Designing a small binder for a Streptomyces MmcQ/YjbR family protein

The target is an MmcQ/YjbR family DNA-binding protein from an unclassified Streptomyces.

Target sequence: MPTCAHDVSCPAPQAALSFPETVEQATRTATAAFMVGDKPFASLGKDKYVRLHLPAKDADEMLAAHPATKPYTRGAVRIGVRVPLGEIDGQHLNHWVRRAWLARAPKRLAAQVRQPAPRLPAR

Starting binder: QLSEEEARLVAKVLRAAINSLADMAPPNSPVGREARRQLRRFIRQFKRRSGNPALVAELERLLDQ

The two are predicted to dock like this:
């Protein structure tokens, strides 16, 4: 048995980038889930789409910027975007993964890492 | 166990996460050290599942840069 303190219910994932320990704790269609606090900010689906949890404004921006991007919804609720990993390069993926993380992280953690706007738009 | 293609895709997302961390937090900051610790834990899980030592070595090198 793995020596995580508890096999199926590790104390709430504290790390920004943890694999879930059990299949039922990953989203049921995910190959991997990426967590911050207790919340996913990204996941890789078995359909080979990366799913990013983005606020509506950020999601609209990504939809406009990257043609292969599609909405990620659950029922009527907008969650963010999904994009085939073959259709986005690493630099763009880095950018949107960062924005998803910042949006999902607890505010006190996001404040510790976030820089005011001058770094992001300079490029 | 991840297929070869799944391992490459997981590695692509993990690369993006490591690079995002490098953009957001210096490695010697408290939050940077904690995040790197968590990324190393994730890479160890990936190593067990991927069967691709070259990808694991690349991710470890990237994290330690």
């Amino acid at each position: 048995m793995p020596t995580c303190a508890h096999d199926v219910s590790c104390p709430a994932p504290q790390a920004a980038l943890s694999f879930p320990e059990t299949v039922e704790q990953a989203t049921r269609t995910a190959t991997a889930a990426f967590m911050v606090g207790d919340k996913p900010f990204a996941s890789l689906g078995k359909d080979k789409y990366v799913r990013l949890h983005l606020p509506a404004k950020d999601a609209d921006e990504m939809l406009a910027a990257h043609p292969a991007t599609k909405p990620y919804t659950r029922g009527a609720v907008r969650i963010g975007v999904r994009v085939p990993l073959g259709e986005i390069d690493g630099q763009h993926l880095n950018h949107w993964v960062r924005r998803a993380w910042l949006a999902r992280a607890p505010k006190r953690l996001a404040a510790q890492v976030r820089q005011p706007a001058p770094r992001l738009p300079a490029r | 166990q991840l297929s070869e293609e799944e391992a490459r895709l997981v590695a692509k997302v993990l690369r993006a996460a490591i690079n995002s961390l490098a953009d957001m937090a210096p490695p010697n900051s408290p939050v940077g050290r904690e995040a790197r610790r968590q990324l190393r834990r994730f890479i160890r899980q990936f190593k067990r599942r991927s069967g691709n030592p070259a990808l694991v070595a690349e991710l470890e090198r990237l994290l330690d840069q």

All structures and outcomes here are computed predictions, and none has been tested by experiment.

Trial 1. The starting binder is the first template, the best design so far against which a swap is judged. Leu2→Asn changes a loop residue that grazes the target's Thr31. The variant ranks worse. Asn2 finds no steady partner, and binder Gln38 loses its contact with target Ala15. So faint an original contact does little to explain the drop.

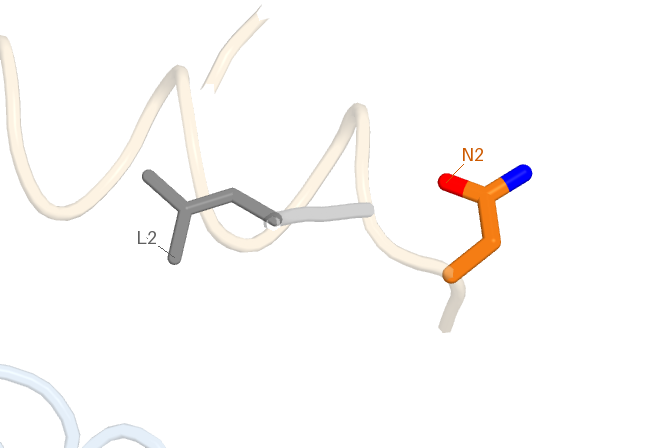
Leu2→Asn, with the old binder laid onto the new pose, shows the old side chain in gray and the new in orange, while target residues, blue in these close-ups, are too distant to appear. These views use one predicted model apiece and draw its polar contacts as dashes; the description keeps to bonds found in a majority of the models.

Trial 2. Ala16→Leu enlarges a residue in the binder's first helix that rests against the target's Leu93 and Val97. By the model, binding becomes far less likely. The variant cannot be placed on the target with confidence, probably because alanine fits a tight space between helices that has no room for leucine.

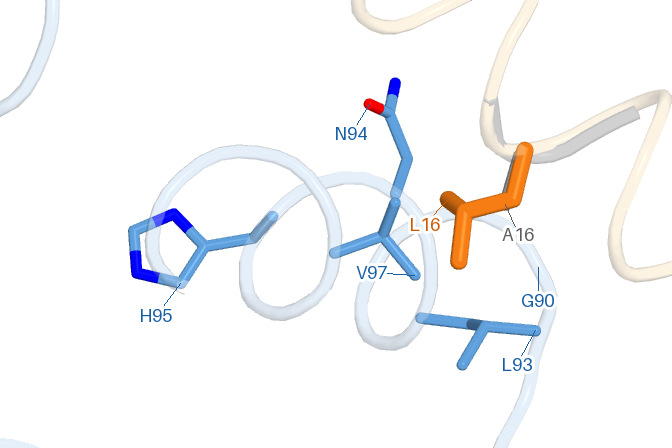
Ala16→Leu, laid onto the earlier pose, with target Leu93, Asn94 and Val97.

Trial 3. Phe46, in the binder's second helix, only brushes target Phe19. Phe46→Asp is expected to hurt badly, and no reliable pose emerges. Losing that light contact seems too small a cause. The ring may support the binder's own fold, which a charged, helix-unfriendly aspartate could upset.

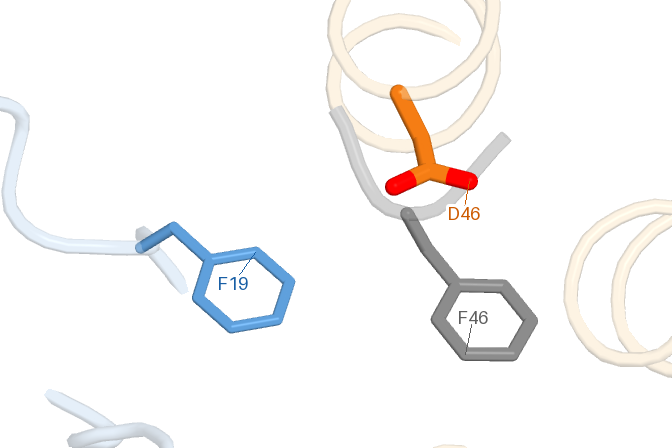
Phe46→Asp, laid onto the earlier pose, with target Phe19.

Trial 4. Ala25→Phe alters the loop between the binder's helices, where alanine just reaches target Val113. This design ranks better and becomes the template. The ring lies against the target's Trp101, Gln112 and Val113, the pose shifts, and binder Pro26 now meets target Arg114. Phenylalanine probably covers a largely nonpolar patch that alanine leaves open.

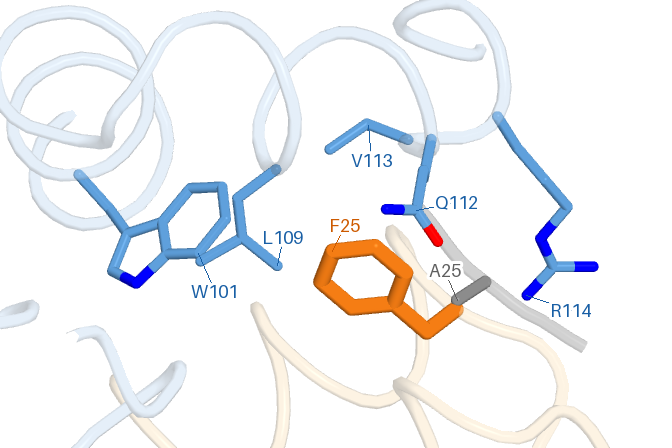
Ala25→Phe with target Trp101, Gln112, Val113 and Arg114.

Trial 5. Gln38→Asn shortens a second-helix side chain that leans on target Ala15. The result ranks far worse. Asn38 holds no steady contact and the pose moves. Binder Ser20 gains a hydrogen bond to target Asn94, but binder Phe42 leaves target Phe19. Shorter reach and asparagine's weaker preference for helices may both contribute.

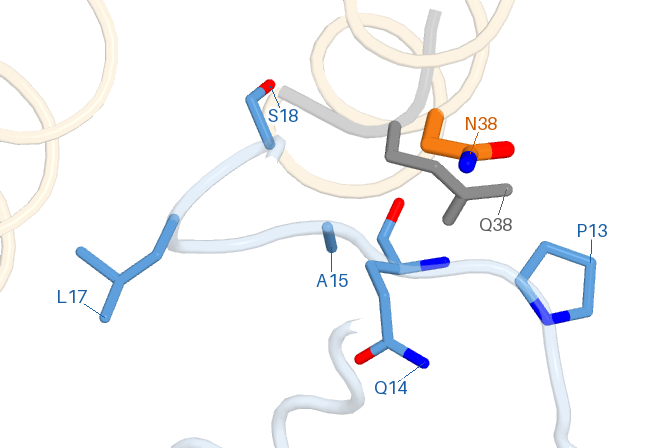
Gln38→Asn with target Gln14, Ala15 and Leu17.

Trial 6. Phe42→Met replaces a second-helix ring that sits against the target's Ser18, Phe19 and Phe34. The model finds this variant less likely to bind. Yet methionine keeps all three partners and adds target Leu17, while binder Val10 picks up target Phe19. The contacts do not account for the loss, so a wider footprint is no guarantee of a better design.

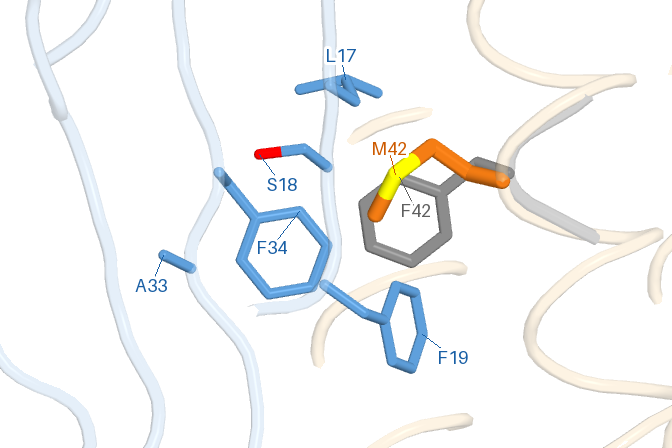
Phe42→Met with target Leu17, Ser18, Phe19 and Phe34.

Trial 7. The binder's loop residue Pro26 rests on target Arg114. With Pro26→Lys, the design ranks much worse. Lysine touches the same arginine, so the cause may lie in its chemistry: it brings two positive charges together and removes the proline ring that stiffens the loop.

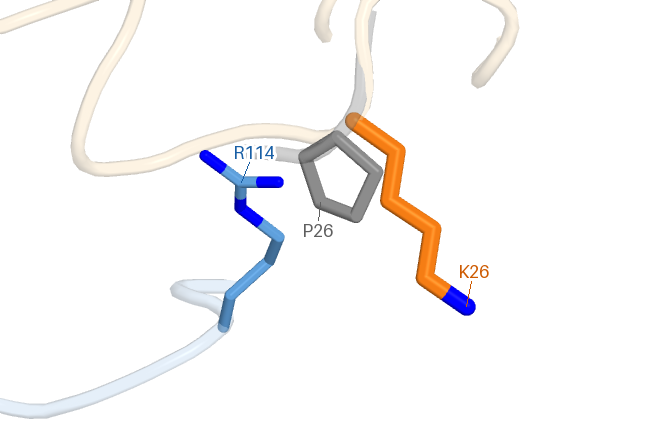
Pro26→Lys with target Arg114.

Trial 8. Two swaps come together, Ala17→Tyr in the first helix and Gln45→Arg in the second. Ala17 has only a marginal contact with target Val97, and Gln45 lies against target Phe19 and Glu21. The pair is expected to help, and both enter the template. Tyr17 reaches the target's Phe41 and Trp101, whereas Arg45 merely skims its Pro20 and Thr22. Binder Arg49 gains a salt bridge, a pairing of opposite charges, with target Glu24, and binder Phe42 loses target Phe19. Covering the aromatic patch is a plausible benefit, but neither swap can be credited alone.

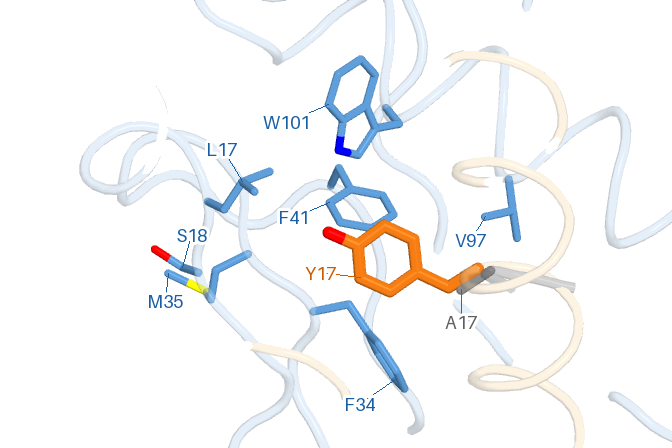
Ala17→Tyr with target Phe34, Phe41, Val97 and Trp101.

Trial 9. Leu21→Phe is combined with Arg49→Thr. Leu21, in the first helix, contacts target Trp101, while Arg49, in the second, touches target Thr22 and pairs with Glu24. Predicted binding becomes much less likely. Phe21 still meets Trp101, but Thr49 has no lasting partner. The lost salt bridge, crowding by the new ring, or both could be responsible.

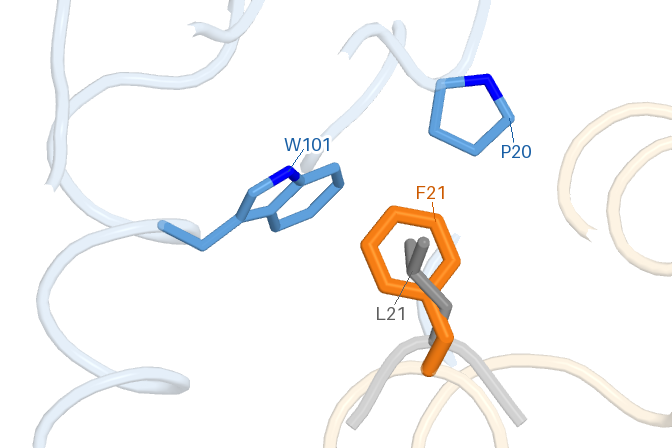
Leu21→Phe with target Pro20 and Trp101.

Trial 10. Leu9→Trp and Tyr17→Gln both change the first helix. Leu9 nestles among the target's Leu44, Lys48 and Leu85, and Tyr17 lies on its Phe41 and Trp101. The variant falls far below the template in rank. It adopts a different pose, with Trp9 against target Ala12 and Gly90, and Gln17 touching target Phe19 and hydrogen bonding to Ser18 and Asn94. Extra bulk at one nonpolar site and an amide at the other may together spoil the original fit.

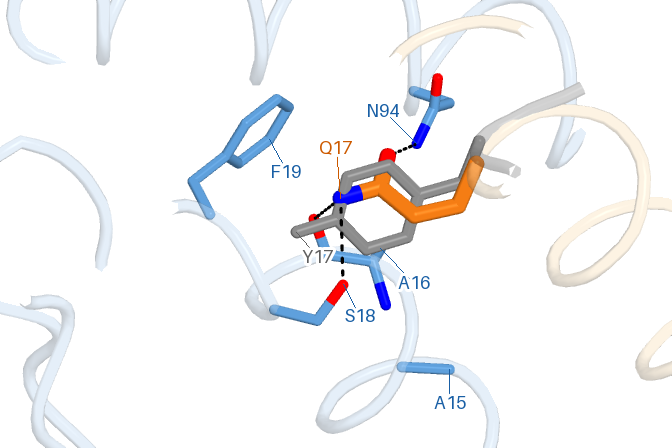
Tyr17→Gln, with the old binder laid onto the new pose, beside target Ser18, Phe19 and Asn94.

Trial 11. Leu39→Phe changes a second-helix residue in contact with target Phe19. The ranking is essentially unchanged, so the template stays. Phe39 keeps the same partner. Binder Tyr17 adds contact with target Phe34 and a hydrogen bond to the Met35 backbone, and binder Arg49 reaches target Val23, all without clear benefit. The site seems to accept either nonpolar side chain.

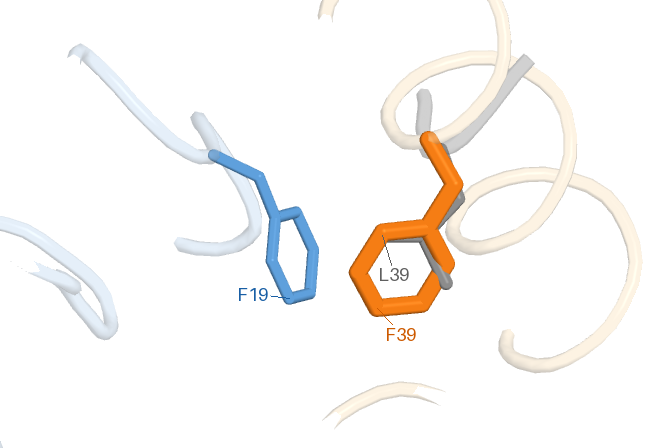
Leu39→Phe with target Phe19.

Trial 12. Tyr17→Val puts a small, branched side chain in place of the ring lying on the target's Phe41 and Trp101. By the model this design is more likely to bind, and it takes over as the template. Val17 contacts target Phe34 and Phe41, giving up Trp101, and binder Glu6 loses target Thr31. A compact nonpolar group may settle between these rings more comfortably than tyrosine does.

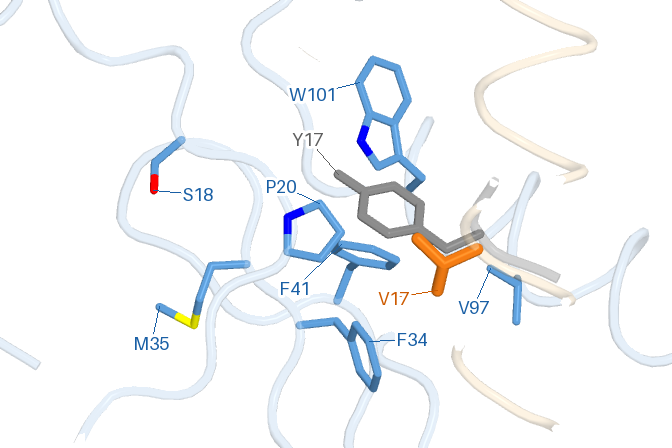
Tyr17→Val with target Phe34, Phe41 and Trp101.

Trial 13. Glu5→Tyr, in the first helix, accompanies Val31→Ile, in the second. Glu5 forms a salt bridge with target Lys48, and Val31 touches target Phe19 and Leu109. Together the swaps are expected to hurt. Tyr5 still lies against Lys48 but cannot pair with its charge. Ile31 keeps Leu109 and trades Phe19 for target Leu17 and Gln112, and binder Glu34 also loses Phe19. The missing salt bridge is a reasonable suspect, though the two effects cannot be separated.

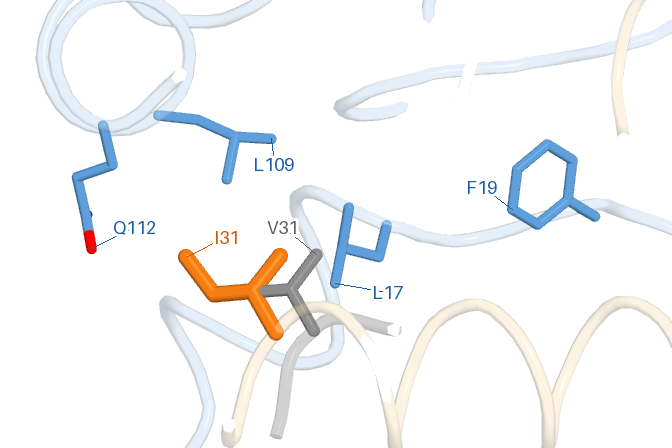
Val31→Ile with target Leu17, Phe19, Leu109 and Gln112.

Trial 14. Val13→Leu lengthens a first-helix residue touching the target's Phe34, Val50 and Leu85, while Phe42→Ala removes a second-helix ring touching its Glu21 and Phe34. The combination ranks better and is carried forward as the template. In a shifted pose, Leu13 contacts target Phe34, Ser43 and Val50, and Ala42 has no steady partner. Leucine may fill the space over the target's strands more fully, with the smaller residue 42 letting the binder resettle. Neither is tested alone, but the ring at 42 is dispensable in this setting.

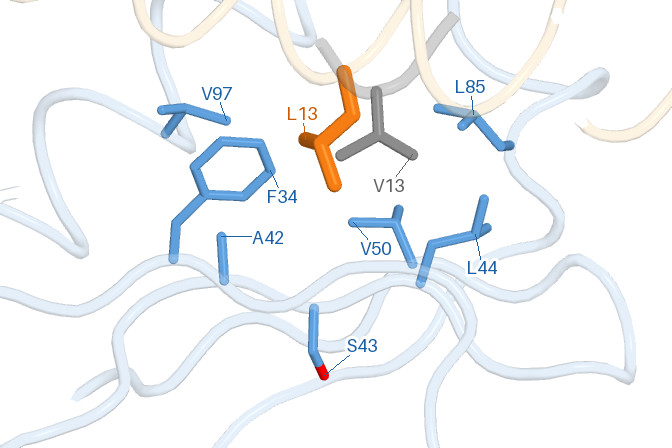
Val13→Leu with target Phe34, Ser43, Val50 and Leu85.

Trial 15. Lys12→Tyr and Val17→Trp add two rings to the first helix. Lys12 lies along the target's Leu85 and Leu93 and hydrogen bonds to the backbone of Leu85 and Ile88, while Val17 touches its Phe34 and Phe41. The model rates binding as far less likely. Tyr12 keeps the leucine contacts but exchanges both hydrogen bonds for one to the target's Gly90 backbone. Trp17 adds target Trp101, which binder Leu21 loses, and new contacts from binder Phe25 and Gln38 do not compensate. Both the lost lysine bonds and crowding at 17 could matter.

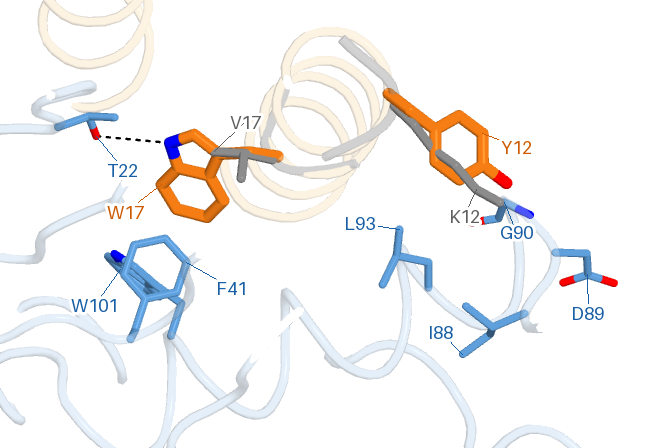
Lys12→Tyr and Val17→Trp with target Phe41, Ile88, Gly90, Leu93 and Trp101.

Trial 16. Lys12→Phe and Val17→Met revisit the same lysine, bonded to the target's backbone, and the same valine, set against its Phe34 and Phe41. This pair is expected to do serious harm. Met17 keeps valine's partners, and Phe12 touches target Leu85, Gly90 and Leu93 without any hydrogen bond. The binder also loses Leu13's contact with Ser43, Val31's with Leu109, and Asp23's salt bridge to Arg98. This trial and the previous one both remove a lysine whose amino group suits backbone carbonyls, which suggests that it matters, although position 17 changes each time too.

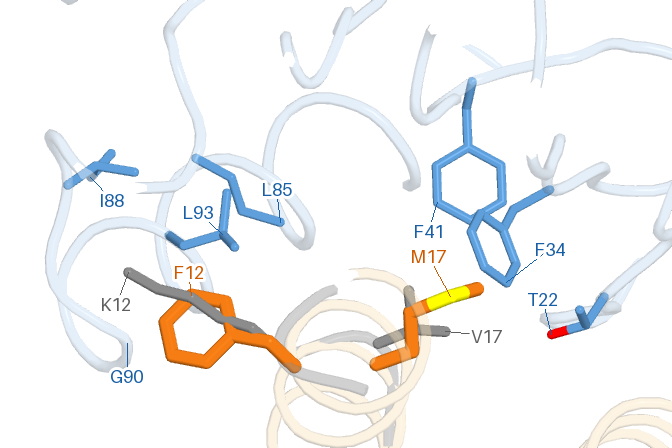
Lys12→Phe and Val17→Met with target Phe34, Phe41, Leu85, Gly90 and Leu93.

The best design is the template from trial 14, which carries Val13→Leu, Ala17→Val, Ala25→Phe, Phe42→Ala and Gln45→Arg. It ranks far better than the start, and its interface is predicted with confidence.

Final binder: QLSEEEARLVAKLLRAVINSLADMFPPNSPVGREARRQLRRAIRRFKRRSGNPALVAELERLLDQ

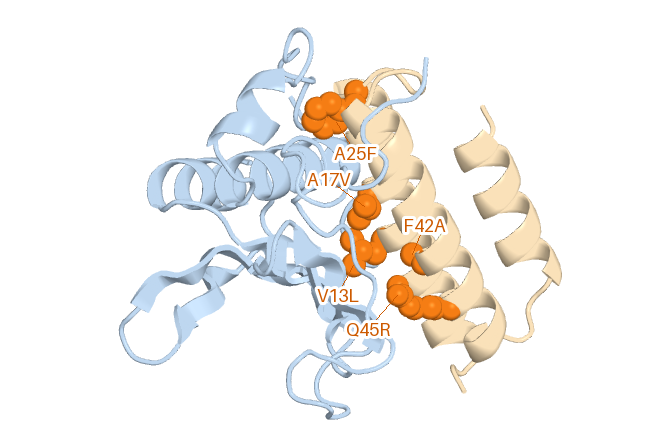
The whole final complex, with the target in pale blue, the binder in pale orange and the side chains that differ from the start as orange spheres.

The predictions favor a binder whose first helix and following loop carry most of the interface. They favor medium-sized nonpolar side chains at binder positions 9, 13 and 17, here leucine, leucine and valine, facing the target's Leu85, Val50, Phe34 and Phe41. Position 16 is best left small, against target Leu93. Binder Leu21, Met24 and an aromatic ring at 25 cover the patch around target Trp101 and Val113, with Pro26 beside target Arg114.

Polar contacts border this nonpolar core. Binder Glu5 pairs with target Lys48, binder Asp23 with target Arg98, and binder Lys12 bonds to the target's backbone at Leu85 and Ile88, though none of these is tested in isolation. The second helix touches the target only sparingly in the final pose, through Val31 and Arg49, yet earlier trials favor keeping its Gln38 and Phe46. The predictions argue against bulk at 16, lysine at 26, asparagine at 2 or 38 and aspartate at 46, and less directly against aromatic rings at 9 or 12.